Researcher: The binder covers a largely hydrophobic surface of helices and loops on an XRE-family helix-turn-helix domain, from a Flavobacterium DNA-binding transcriptional regulator.

The target is: MNIKEKFGQKIKSLREQKGISIEHLANISNVDRNYISDIEKGKRNVSITIIEKLSKGLEVKVQELFNYEE

The starting minibinder, of 86 residues, is: SLRVAIEIAELMENGKFEDALRVFRNASKEEQQKVIKAFKAFAEKQGEDVEKVGFSSFNPETQFLVLAIAATDRAKELKEFVLSIQ

Backbone model:
Amino acid sequence: MNIKEKFGQKIKSLREQKGISIEHLANISNVDRNYISDIEKGKRNVSITIIEKLSKGLEVKVQELFNYEE
Amino acid sequence: SLRVAIEIAELMENGKFEDALRVFRNASKEEQQKVIKAFKAFAEKQGEDVEKVGFSSFNPETQFLVLAIAATDRAKELKEFVLSIQ
């Protein structure tokens, strides 16, 4: 599994743990809904700006986005 | 020498991210800092603002992973950049 797929699975897992939809996350993070969908599928690279927006929207520290030990 | 950074960039170019992470983890603290410095310079050259995420407060592995994911679709350019500053 490549780095984009691992990151996308982590984003999806954290979002589902909060019980929120992709559309809800898009609204609170100010990231396009289709972009989040592509990220979760591992089909889109992420910029450092997008990493920051997602960490704030998911209410986690950036380090948590890269904890793949689960 | 930036030999470790070049090796990591080559592994990333070939889609071997797990190997790239292993090389980073096994490198000395000094070599890890050279990798991070080189990859950070590449991200900044590409217009990324690493300070937005509180980059300096992260441990070295998190710093590496942030830089690596941001560069994943540009690994050939990253390698060429690291070679150019060697």

Modeller: The structures and the shifts in binding all come from computation, with nothing measured at the bench.

Researcher: The binder's Phe17, in helix 2, rests on the target's Ile3. After Phe17→Arg, does the binder attach better?

Modeller: No, it is predicted to attach far less well. Arginine still reaches Ile3, but a charged side chain is probably a poor substitute for an aromatic ring there.

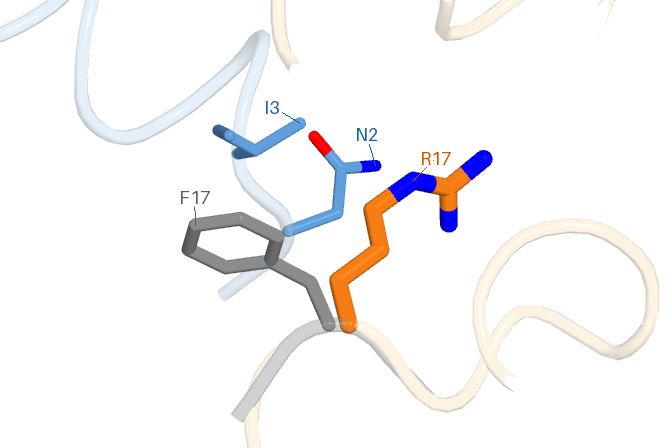
Phe17→Arg beside target Asn2 and Ile3, with the old side chain gray, the new one orange and target residues blue. Dashes in these pictures mark polar contacts in a single prediction; the text goes by what most predictions agree on, which may be fewer bonds.

Researcher: Val66, in binder helix 4, touches target Ile48 and Phe66. Does Val66→Tyr weaken or strengthen the association?

Modeller: It weakens it greatly in the prediction. Tyrosine adds target Ile51 and Val62, but binder Glu48 loses its backbone hydrogen bond to target Ile48, and binder Val50 and Val53 leave that residue. The ring seems to crowd the loop away.

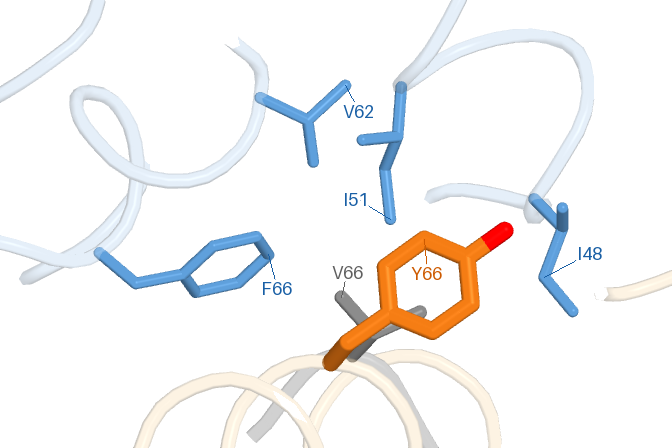
Val66→Tyr among target Ile48, Ile51, Val62 and Phe66.

Researcher: In that loop, Val53 meets target Ile48, Glu52 and Val62. Would Val53→Asp hurt the binder's grip?

Modeller: Yes, it is expected to weaken binding. Aspartate keeps only Glu52, so it likely trades hydrophobic packing for repulsion between like charges.

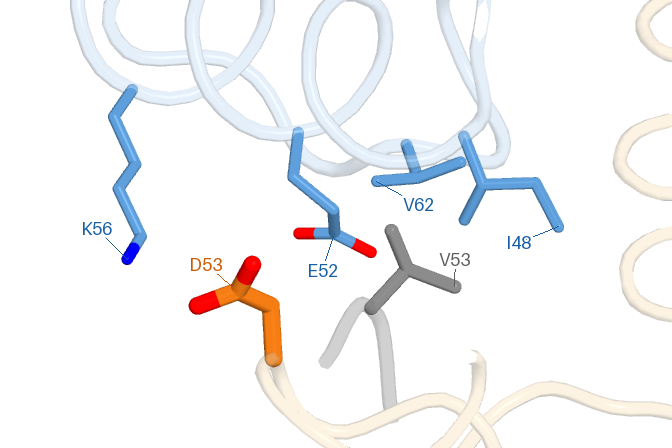
Val53→Asp with target Ile48, Glu52, Lys56 and Val62.

Researcher: The binder's loop residue Glu48 lies against target Ser47 and Ile48, making that backbone hydrogen bond. Would Glu48→Pro disrupt binding?

Modeller: Yes, modelled binding suffers. Proline only grazes target Thr49, and binder Val53 loses target Val62. Its ring cannot replace the hydrogen bond and may reshape the loop.

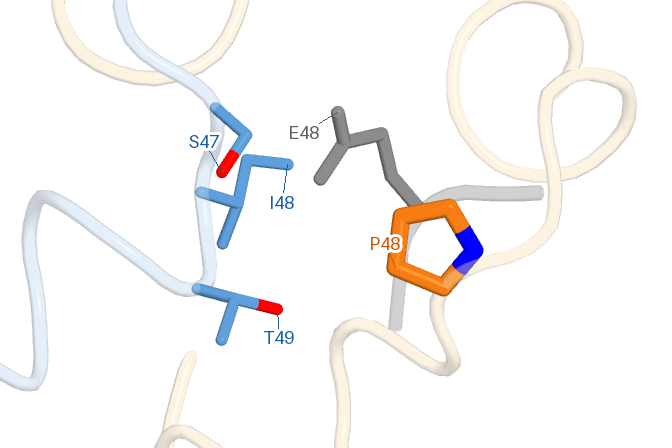
Glu48→Pro near target Ser47, Ile48 and Thr49.

Researcher: Asp73, in the loop after binder helix 4, forms a salt bridge with target Lys4 and touches Asn45. Your call on Asp73→Pro: keep, cut, or indifferent?

Modeller: Keep; predicted binding improves, and this becomes the running best. Proline retains Asn45 and gives up the salt bridge. The contacts don't explain the gain, though a stiffer loop might.

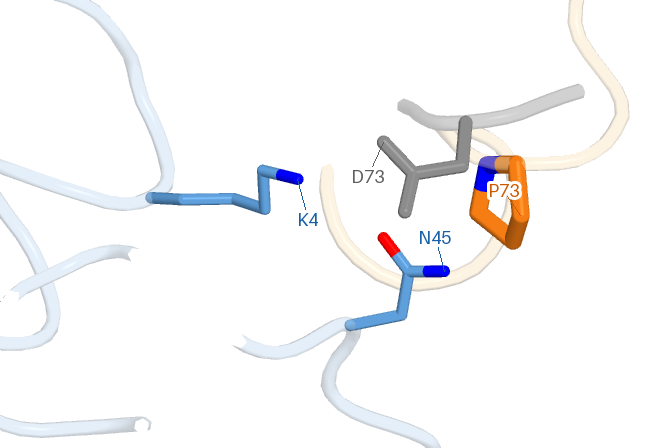
Asp73→Pro beside target Lys4 and Asn45.

Researcher: With Pro73 in place, binder Val66 still touches target Ile48 and Phe66. Does Val66→Ile make it attach better?

Modeller: No, it is predicted to attach about as before, so valine stays. Isoleucine also reaches target Val62. The site apparently tolerates a little extra bulk without rewarding it.

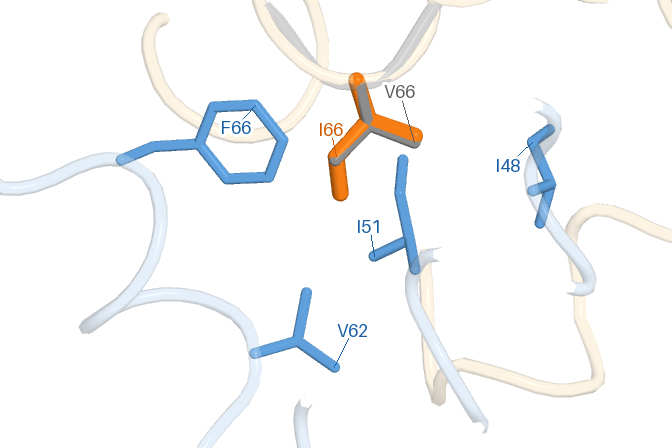
Val66→Ile among target Ile48, Ile51, Val62 and Phe66.

Researcher: In the running best, Glu48 leans on target Ile48. Does Glu48→Ser weaken or strengthen the association?

Modeller: It sharply weakens the computed association. Serine hardly reaches Ile48, while binder Val50 loses Ile48 and binder Val53 loses target Val62. As with proline, a shorter side chain may leave the loop poorly seated.

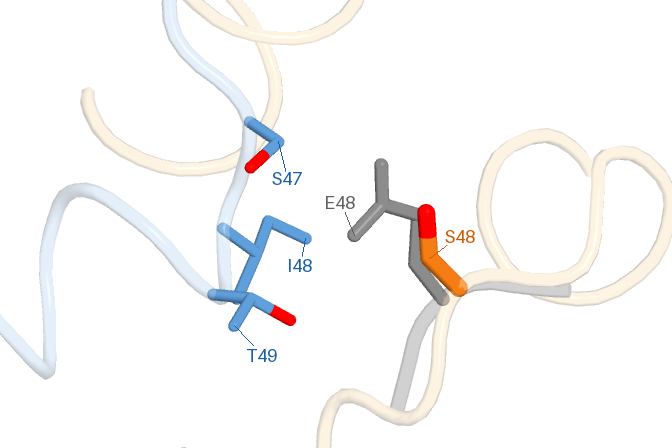
Glu48→Ser near target Ser47, Ile48 and Thr49.

Researcher: Ile69, in binder helix 4, nestles among target Ile3, Phe7, Val46 and Phe66. Would Ile69→Tyr hurt the grip?

Modeller: Yes, the prediction is weaker binding. Tyrosine adds target Lys4, Asn45 and Ile51, but binder Val50, Lys52 and Val53 lose target Ile48, Glu52 and Val62, respectively. Overfilling this pocket probably displaces the loop.

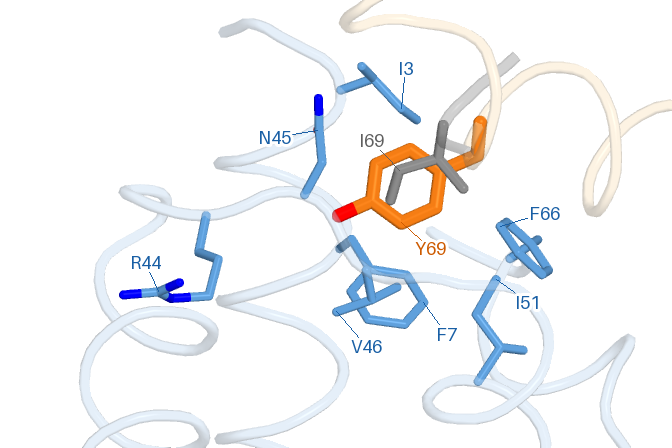
Ile69→Tyr amid target residues including Ile3, Phe7, Val46 and Phe66.

Researcher: Leu65, on the same helix, sits against target Phe66. Would Leu65→Val disrupt binding?

Modeller: Yes, severely, by the prediction. Valine still touches Phe66, but binder Ile69 loses target Val46. A shorter side chain, branched near the backbone, may alter how the helix sits.

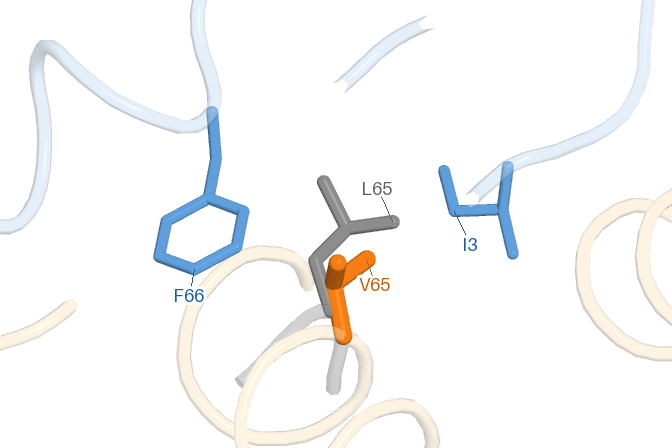
Leu65→Val with target Ile3 and Phe66.

Researcher: Back to binder Ile69, in its pocket of target Ile3, Phe7, Val46 and Phe66. Is Ile69→Leu one to keep, cut, or shrug at?

Modeller: Keep; modelled binding improves, and Leu69 joins Pro73 in the running best. Leucine holds those contacts and adds target Lys4 and Ile51. The size is unchanged, so its branching presumably fits better.

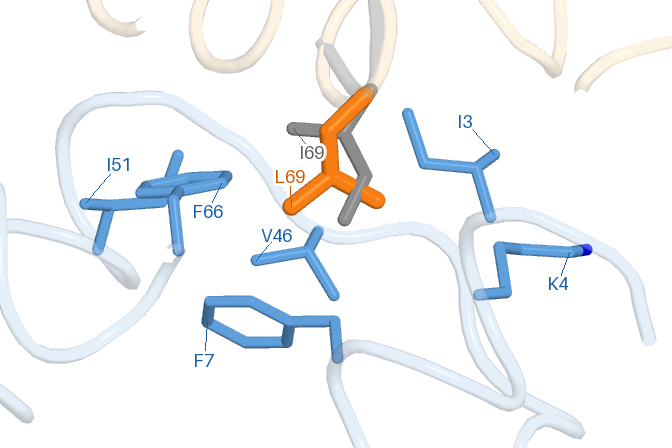
Ile69→Leu among target Ile3, Lys4, Phe7, Val46, Ile51 and Phe66.

Researcher: Glu18, in binder helix 2, makes a salt bridge with target Lys6. Does the binder attach better after Glu18→Ile?

Modeller: No, it is expected to attach less well. Isoleucine merely brushes target Met1 and Lys6, apparently offering little in return for the lost charge.

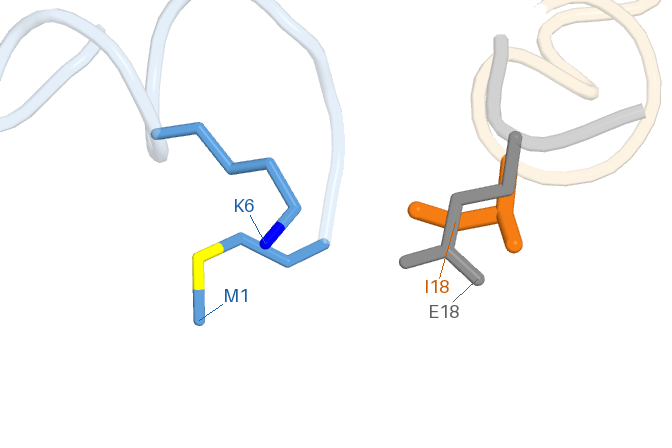
Glu18→Ile near target Met1 and Lys6.

Researcher: Binder Val53 spans target Ile48, Glu52 and Val62. Does the Val53→Gln variant weaken or strengthen the association?

Modeller: It is predicted to weaken it greatly. Glutamine retains only Glu52, and binder Lys52 loses both Glu52 and a hydrogen bond to target Thr49. Since glutamine is neutral, lost hydrophobic packing is the likelier problem shared with aspartate.

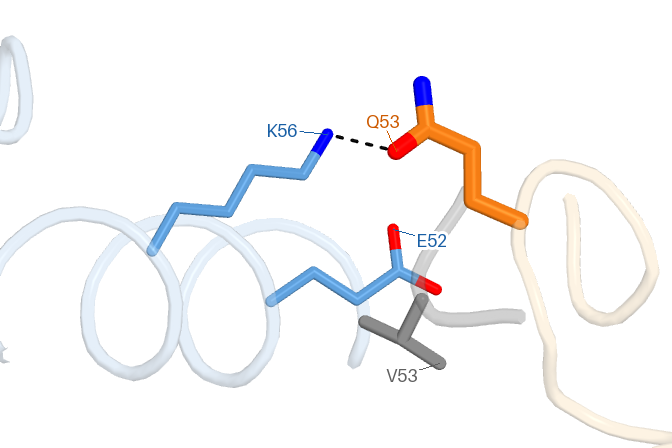
Val53→Gln near target Glu52 and Lys56, with the old binder laid onto the new pose.

Researcher: Binder Leu65 still rests on target Phe66. With Leu69 now nearby, would Leu65→Val hurt the grip?

Modeller: Yes, computed binding again falls steeply. Valine keeps Phe66, and this time binder Ala70 loses target Ile48. In both settings, leucine seems to support packing farther along the helix.

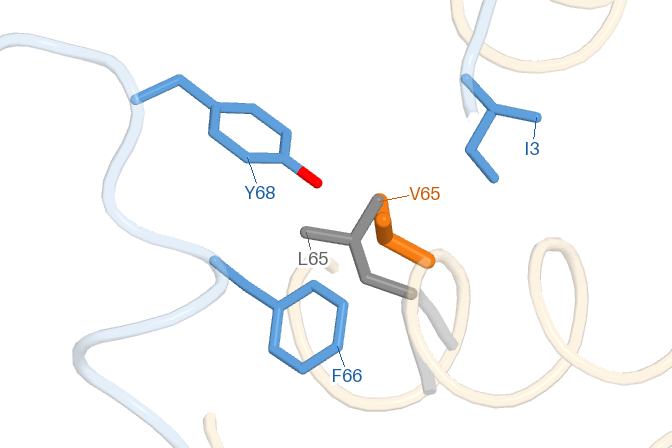
Leu65→Val with target Ile3, Phe66 and Tyr68.

Researcher: Would Glu18→Leu, replacing the salt-bridge partner of target Lys6, disrupt binding?

Modeller: Yes, predicted binding worsens. Leucine only skims target Met1 and Lys6. Binder Leu65 gains target Tyr68, but binder Lys52 loses its hydrogen bond to target Thr49. Both hydrophobic replacements suggest that this edge prefers an acid.

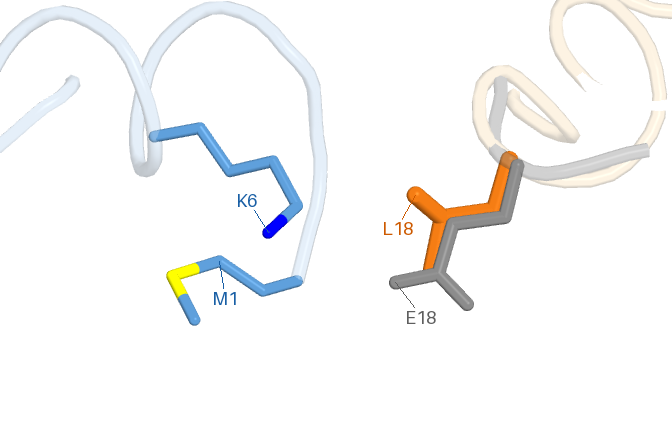
Glu18→Leu near target Met1 and Lys6.

Researcher: Ala70, in binder helix 4, touches target Ile48. Your call on Ala70→Val: keep, cut, or indifferent?

Modeller: Keep; predicted binding improves greatly, and Val70 enters the running best. Valine covers target Ser47 as well as Ile48, while binder Glu48 gains Ser47 and binder Leu65 gains target Tyr68. It probably fills space that alanine leaves empty, outweighing the loss of binder Glu18's salt bridge and of binder Leu69's contact with target Ile51.

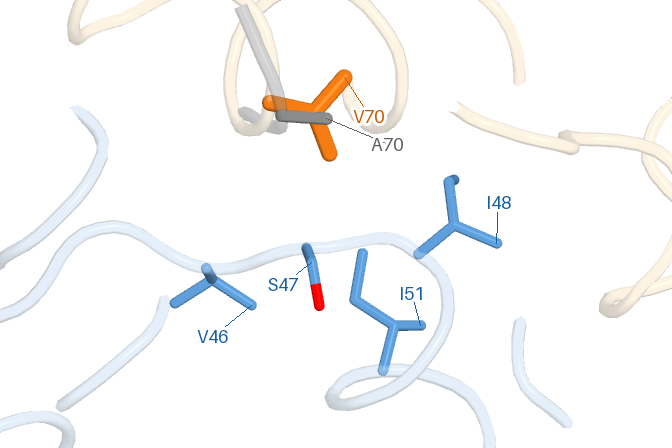
Ala70→Val beside target Val46, Ser47, Ile48 and Ile51.

Researcher: The binder's loop residue Lys52 lies on target Ile48 and hydrogen-bonds to Thr49. After Lys52→Ala, does the binder attach better?

Modeller: No, modelled attachment is about as before, so lysine stays. Alanine makes only glancing contact with target Ile48 and Glu52. Meanwhile binder Phe17 reaches target Lys6 and binder Glu18 regains its salt bridge, which may compensate.

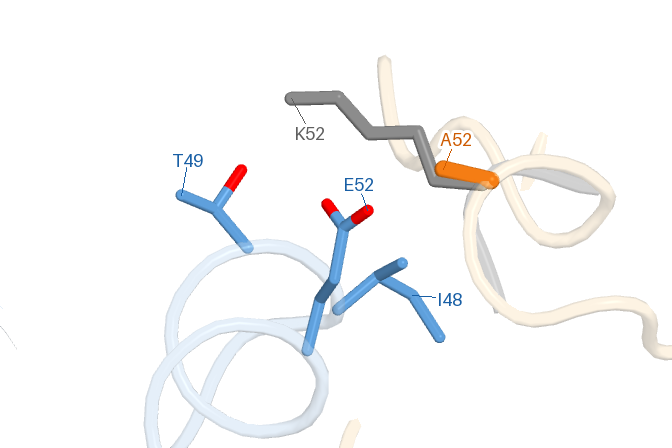
Lys52→Ala near target Ile48, Thr49 and Glu52.

Researcher: Which variant ranks best overall?

Modeller: Ile69→Leu/Ala70→Val/Asp73→Pro, which is predicted to bind far better than the start and has a confidently modelled interface.

Its sequence is: SLRVAIEIAELMENGKFEDALRVFRNASKEEQQKVIKAFKAFAEKQGEDVEKVGFSSFNPETQFLVLALVATPRAKELKEFVLSIQ

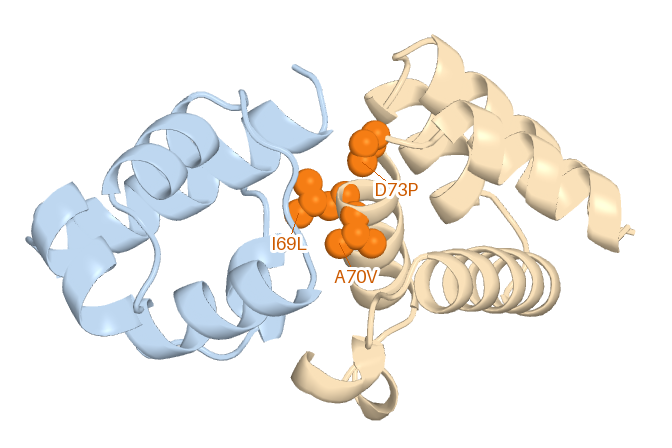
The final complex, with the target pale blue, the binder pale orange and the side chains of Ile69→Leu/Ala70→Val/Asp73→Pro as orange spheres.

Researcher: So what does this target want from a binder?

Modeller: The predictions favor closely fitted aliphatic side chains on binder helix 4: Leu65 and Val66 against target Phe66, Leu69 in the pocket around target Ile3 and Phe7, and Val70 over target Ser47 and Ile48. Proline is preferred to aspartate at binder position 73.

Around that core, they favor binder Phe17 on target Ile3, and a binder loop that holds target Ile48 with hydrophobic Val53 and long, hydrogen-bonding Glu48. Binder Glu18 fares better than hydrophobic replacements, although its salt bridge appears dispensable, as does binder Lys52.

They argue against tyrosine at binder positions 66 and 69, valine at 65, arginine at 17, short residues at 48 and polar ones at 53. Extra contacts are not expected to help when they come at the cost of the loop's hold on the target.